Nanobody substitutions against a bacterial propanoyl-CoA C-acyltransferase

The target is bacterial propanoyl-CoA C-acyltransferase, possibly a single domain of it: MTFQDINDRIATMAAQKGGLGVSFKFAFPEGIIVVKNDGTVTNENEEADCTISATVENFSKVMSGDLNPMMAVMTGKIKISGDMSVAMKLQNLL

The starting nanobody, numbered sequentially rather than by an antibody scheme: DVQLVESGGGLVQPGGSLRLSCAASGFTLRNAFAGWFRQAPGKEREFIGAIWAASGKTFYAVSVKGRFTISRDNSKNTLYLQMNSLRPEDTAVYYCAAYIFDRSLGLLGVYYWGQGTLVTVSS

Here is the predicted structure of the unmutated complex.
Amino acid sequence: MTFQDINDRIATMAAQKGGLGVSFKFAFPEGIIVVKNDGTVTNENEEADCTISATVENFSKVMSGDLNPMMAVMTGKIKISGDMSVAMKLQNLL
Amino acid sequence: DVQLVESGGGLVQPGGSLRLSCAASGFTLRNAFAGWFRQAPGKEREFIGAIWAASGKTFYAVSVKGRFTISRDNSKNTLYLQMNSLRPEDTAVYYCAAYIFDRSLGLLGVYYWGQGTLVTVSS
């Protein structure tokens, strides 16, 4: 998957779920995806309640099931920082 | 001093059951995304399942779904793995792990691993 493929999928899921009352930032070398607390999406680098950092390759593997999310976090391939209660809501978006 | 200590491993016959425990110290388990992994000889470490300790939400690998159950007791600061219908291919060293978010300890998404406990499934 490309950065744009990930962005399109996240935007679609955010539109279907509506606002979660919290914001998420997905940070890739290729760009930024911010899902605002009302579910709108921007590529501007804005503050968020929870930041997920990864390469497009590793995030794509997690989305496809080729890389286990817990393994990805434990080996540093995906980094999650911020409020734990916000991080737990990520499951509702993905 | 964060520590995860697995116990309950041993020899069990095929079709049998075994319950593993993971005692957490140095942090509050409720502040963690925690789980179980296993590693058989000559294989990569395999994800088994995980739990958000605060909510109790669980996730399982397809290979163990329906046979293994993850739980925790936040009051005892302990993570559990109930393994049923055990098969020889379940033979491995089992590890617990935690990804900890605890601001009072300066842990803002930091992971730790236990030392492992051996499970052997053989007649």

All structures and substitution effects here are computed predictions, not measurements.

1. The first candidate has glycine in place of Leu107 in the nanobody's CDR3, and predicted binding is greatly improved. The starting design has no reliable placement on the target, whereas this one docks with a main-chain hydrogen bond between Gly107 and the target's Gly82. Leucine may hinder the loop's approach, though there are no earlier contacts to check that against. This becomes the current lead.

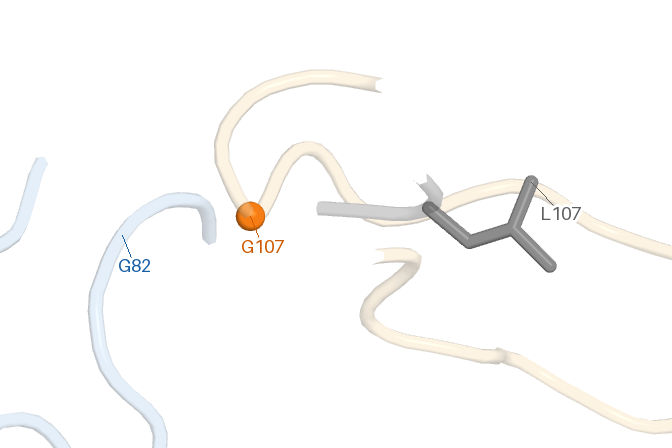
Glycine in place of Leu107 near target Gly82, with the old side chain gray, the new residue orange and the target blue. These views use one predicted model apiece and draw its polar contacts as dashes; a bond that most other predictions lack is treated as absent in the text.

2. With phenylalanine in place of Tyr111 in CDR3, predicted affinity falls sharply. The tyrosine lies against the target's Val73 and Met74 and hydrogen-bonds to the backbone of Val73 and Gly76. Phenylalanine keeps the ring but yields no convincing complex, which suggests that the hydroxyl anchors the loop at the end of this target helix. Tyr111 stays.

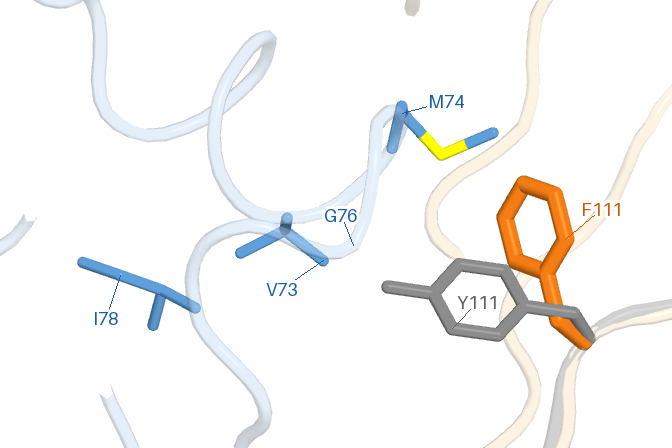
Phenylalanine in place of Tyr111, with target Val73, Met74 and Gly76.

3. Glutamine in place of Gly107 leaves predicted binding essentially unchanged. The main-chain bond to target Gly82 gives way to glancing contact with Ile80, Ser81 and Gly82. Meanwhile the nanobody's Phe33 picks up target Met88 and its Tyr99 picks up Met84, perhaps compensating. A long polar side chain evidently fits here, but the current lead keeps glycine.

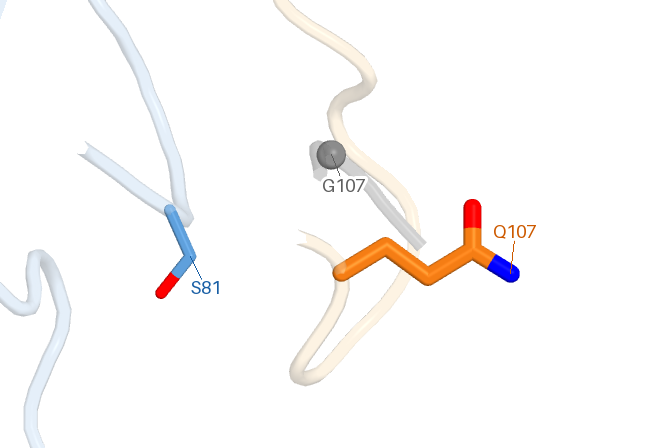
Glutamine in place of Gly107, beside target Ser81.

4. Phenylalanine in place of Tyr99 in CDR3 greatly reduces predicted binding. Tyr99 rests on the target's Val73 and hydrogen-bonds to the backbone of Ile80, a strand residue. Without the hydroxyl the nanobody has no dependable docking position, so that bond probably helps fix CDR3 against the strand. The substitution is dropped.

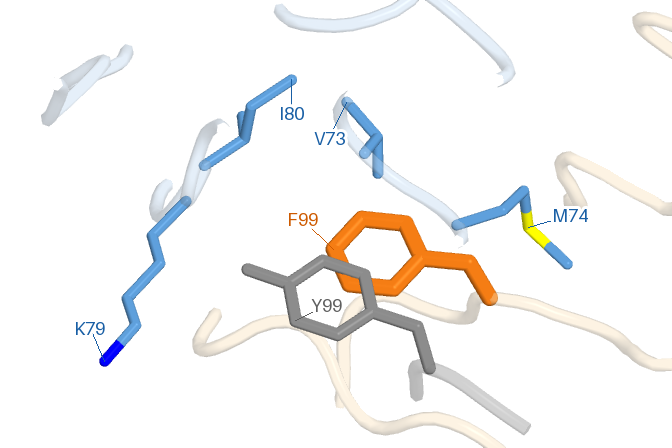
Phenylalanine in place of Tyr99, with target Val73 and Ile80.

5. This candidate carries phenylalanine in place of Trp52 in CDR2, and predicted affinity falls steeply. The tryptophan covers Met84 and Met88 on a target helix, where flexible, sulfur-containing side chains can settle against its broad face. The smaller ring may be unable to span both, and no clear binding mode remains. Trp52 is retained.

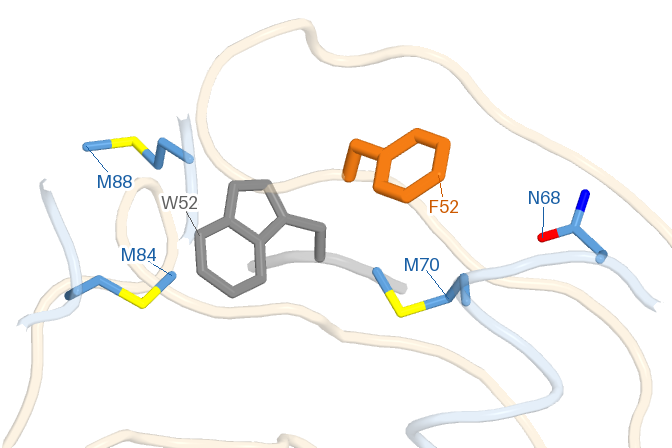
Phenylalanine in place of Trp52, with target Met70, Met84 and Met88.

6. With methionine in place of Trp52, predicted binding is strongly reduced. The packing against target Met84 and Met88 is not replaced by any credible arrangement. Together with the phenylalanine result, this implies that hydrophobicity is insufficient and that the large, flat indole matters. The current lead stands.

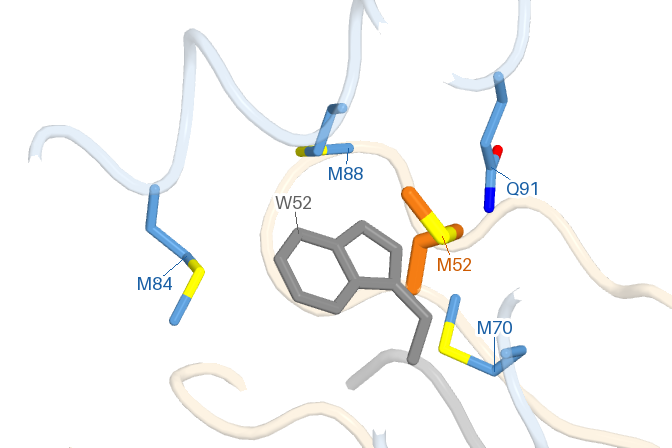
Methionine in place of Trp52, with target Met84, Met88 and Gln91.

7. Arginine in place of Gly35 in CDR1 brings a large fall in predicted affinity. The glycine only grazes the target's Met74, but having no side chain may be what leaves room for that methionine. A bulky, charged arginine would likely crowd this nonpolar spot. The candidate cannot be placed reliably and is set aside.

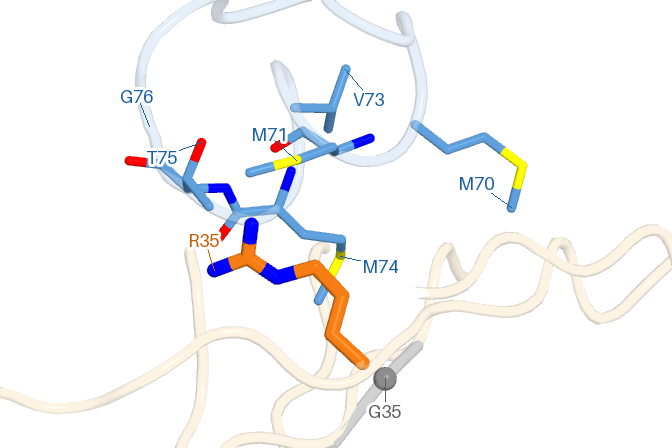
Arginine in place of Gly35, with target Met74 and its neighbours.

8. Threonine in place of Gly107 leaves predicted affinity about level. The residue's backbone now hydrogen-bonds to target Ser81 instead of Gly82. Since glycine, glutamine and threonine all serve, leucine's problem is more plausibly its particular shape or greasiness than a strict need for glycine. The current lead still carries Gly107.

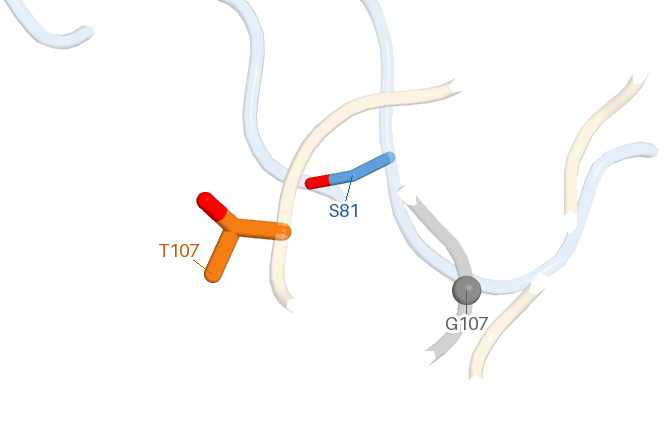
Threonine in place of Gly107, beside target Ser81.

9. Next comes tryptophan in place of Tyr111, and predicted binding is greatly reduced. Tyrosine's bonds to the backbone of target Val73 and Gly76 go, along with any well-defined complex. Tryptophan can donate a hydrogen bond too, but from a different position on a larger ring, which presumably does not suit this site. Tyrosine is kept.

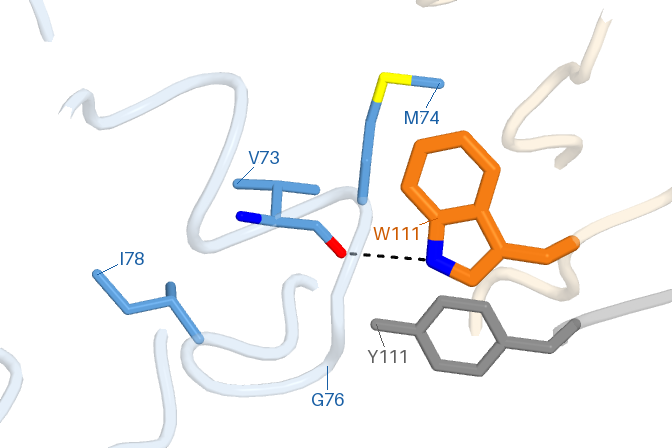
Tryptophan in place of Tyr111, with target Val73, Gly76 and Ile78.

10. With arginine in place of Phe101 in CDR3, predicted affinity falls a long way. The phenylalanine sits against the target's Ile80 and Met84, both nonpolar. Arginine would bring a long, charged side chain onto that patch, a likely reason why no trustworthy docking emerges. It is not carried forward.

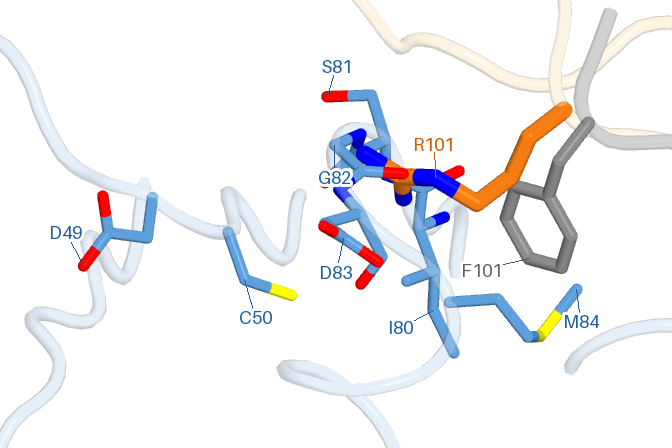
Arginine in place of Phe101, with target Ile80, Asp83 and Met84.

11. Lysine in place of Phe101 reduces predicted binding severely. The ring's contacts with target Ile80 and Met84 are lost, and the nanobody's position becomes uncertain. The target's nearby Asp83 apparently cannot offset the cost of burying a positive charge here, so the current lead is unchanged.

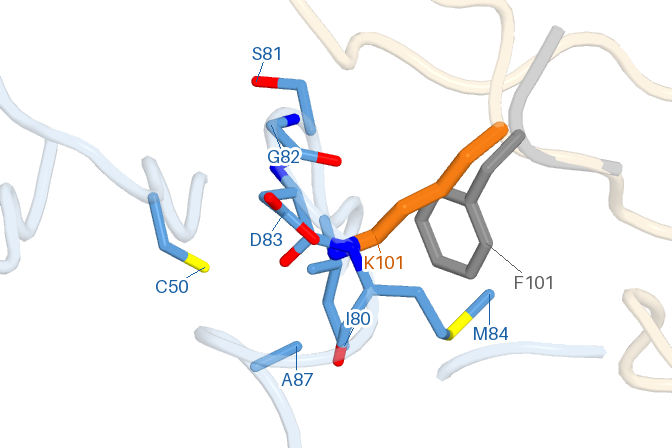
Lysine in place of Phe101, with target Ile80, Asp83 and Met84.

12. With threonine in place of Phe101, predicted binding is improved. Where phenylalanine offers only packing against target Ile80 and Met84, threonine touches Ser81 and Met84 and hydrogen-bonds to the backbone of Gly82. Elsewhere, the nanobody's Phe33 gains contact with target Met84 and Met88, and its Tyr99 with Ile80. A small, uncharged hydrogen-bonding residue seems to let the surfaces fit more closely. This candidate, with Gly107 and Thr101, becomes the current lead.

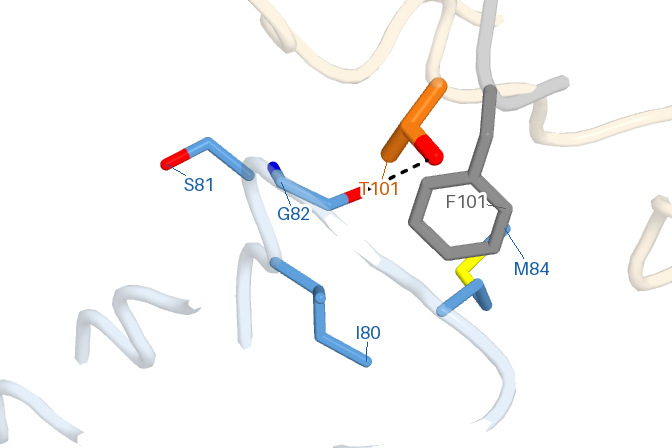
Threonine in place of Phe101, with target Ile80, Ser81, Gly82 and Met84.

13. Leucine in place of Tyr99 makes predicted affinity fall sharply. In the current lead, Tyr99 nestles among the target's Val73, Ile80 and Met84 while bonding to the Ile80 backbone. Leucine matches the nonpolar surroundings but lacks the reach and the hydroxyl, which probably explains the loss of a defined complex. Tyr99 stays.

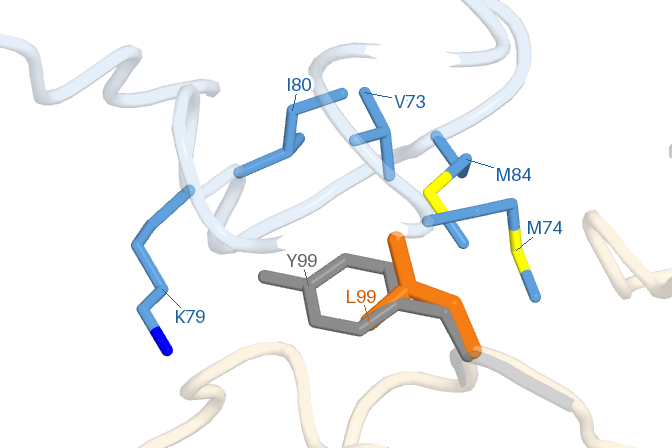
Leucine in place of Tyr99, with target Val73, Ile80 and Met84.

14. This candidate has methionine in place of Ile51 in CDR2, and predicted binding is about the same. Either residue merely brushes the target's Met70. The nanobody's Ala50 loses its packing with Met70, and its Tyr99 loses packing with target Ile80, at no evident cost. The current lead keeps isoleucine.

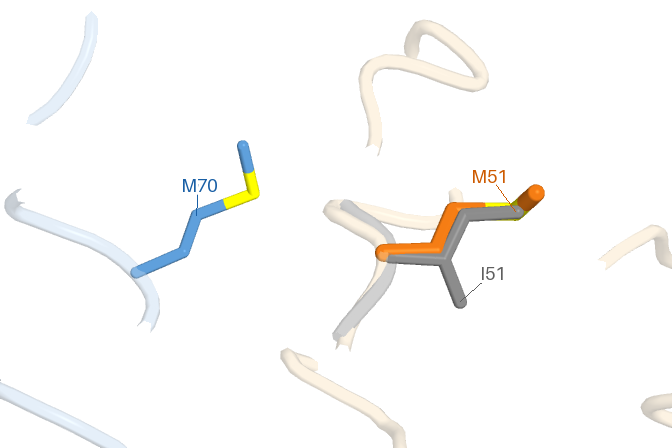
Methionine in place of Ile51, near target Met70.

15. With serine in place of Ala34 in CDR1, predicted binding is heavily reduced. Alanine makes only marginal contact with target Met74, yet the serine candidate has no reliable placement. The contacts do not explain this, although an effect on the nanobody's own packing is possible. Ala34 is retained.

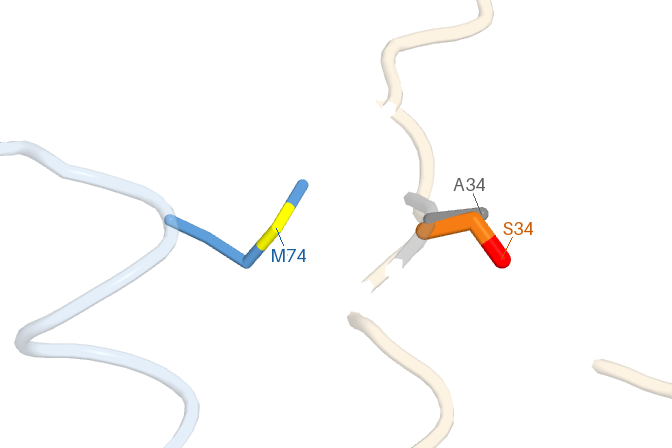
Serine in place of Ala34, near target Met74.

16. Tryptophan in place of Tyr99 produces a steep fall in predicted affinity. No convincing complex replaces tyrosine's fit against target Val73, Ile80 and Met84. Phenylalanine, leucine and tryptophan differ in size but all lack the hydroxyl that reaches the Ile80 backbone, making that the simplest common explanation. The current lead stands.

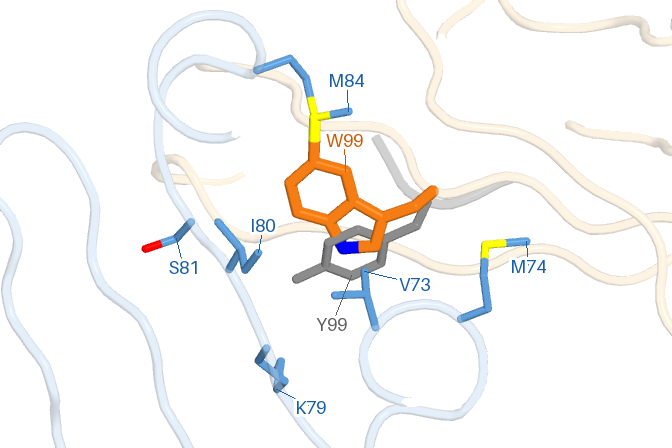
Tryptophan in place of Tyr99, with target Val73, Ile80 and Met84.

17. Valine in place of Tyr111 greatly reduces predicted binding. Valine cannot reproduce the side-chain hydrogen bonds to target Val73 and Gly76, is probably too short to cover Met74, and leaves the docking unresolved. Tyrosine stays, apparently needed for its ring and hydroxyl together.

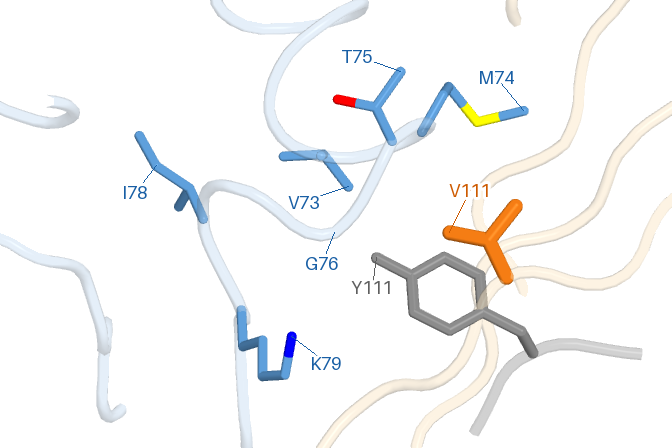
Valine in place of Tyr111, with target Val73, Met74 and Gly76.

18. With valine in place of Ile100 in CDR3, predicted binding is effectively unchanged. Although it lies between the nanobody's interface residues Tyr99 and Thr101, this position makes no consistent target contact with either side chain. That is probably why trimming a carbon matters so little. Ile100 remains.

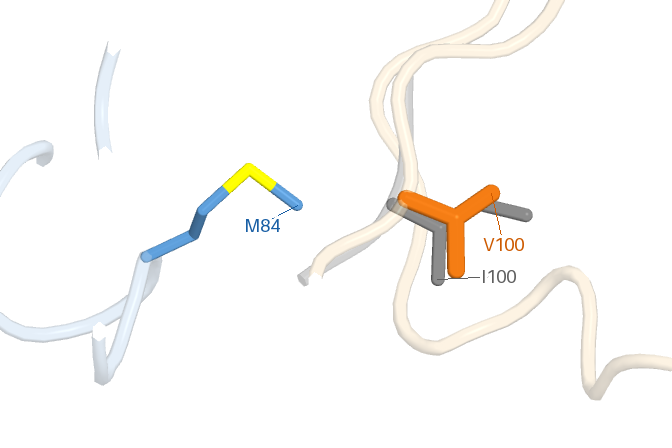
Valine in place of Ile100, with target Met84.

19. Isoleucine in place of Phe33 in CDR1 makes predicted affinity rise sharply. Both residues contact the target's Met70, Val73 and Met84, but isoleucine trades Met88 for Met74. The nanobody's Trp52 also gains packing with target Met70 and Ala87 and a hydrogen bond to Gln91, while its Ala50 and Phe59 release Met70. The more compact, branched side chain may fit better among the methionines and let Trp52 seat more fully. This becomes the current lead.

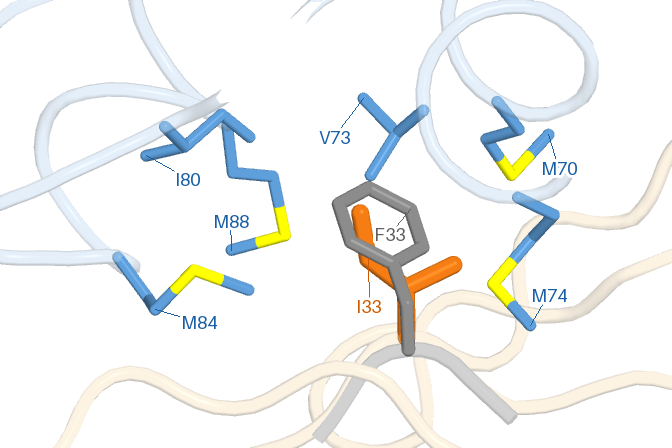
Isoleucine in place of Phe33, with target Met70, Val73, Met74, Met84 and Met88.

Candidate 19 is the best overall, combining Ile33, Thr101 and Gly107, with predicted binding far above that of the starting design: DVQLVESGGGLVQPGGSLRLSCAASGFTLRNAIAGWFRQAPGKEREFIGAIWAASGKTFYAVSVKGRFTISRDNSKNTLYLQMNSLRPEDTAVYYCAAYITDRSLGGLGVYYWGQGTLVTVSS

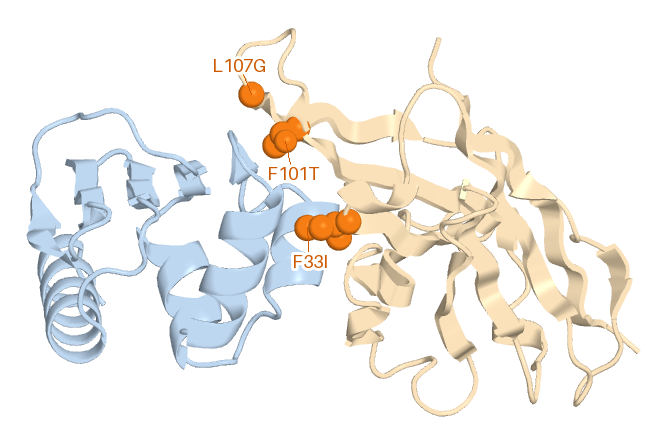
The whole final complex, with the target pale blue, the nanobody pale orange and side chains that differ from the start as orange spheres.

The predictions favor a binder that covers the target's methionine-rich helices with well-fitted hydrophobic side chains. Isoleucine at nanobody position 33 meets target Met70, Val73, Met74 and Met84, while tryptophan at 52 spans Met70, Met84, Ala87 and Met88 and bonds to Gln91. The framework's Phe37 and Phe47 cover target Met74 and Thr75, and CDR2's Phe59 lies against Asn68 and Met71, though no candidate varies these three.

They also favor hydrogen bonds from CDR3 to the target's backbone: tyrosine at 99 to Ile80, threonine at 101 to Gly82, and tyrosine at 111 to Val73 and Gly76. Glycine at 107 adds a main-chain bond to Gly82, although glutamine or threonine does about as well in the background tested.

For predicted affinity, the things to avoid are replacing either tyrosine, shrinking Trp52, positive charge at 35 or 101, leucine at 107 and serine at 34. The conservative substitutions at 51 and 100 make little difference.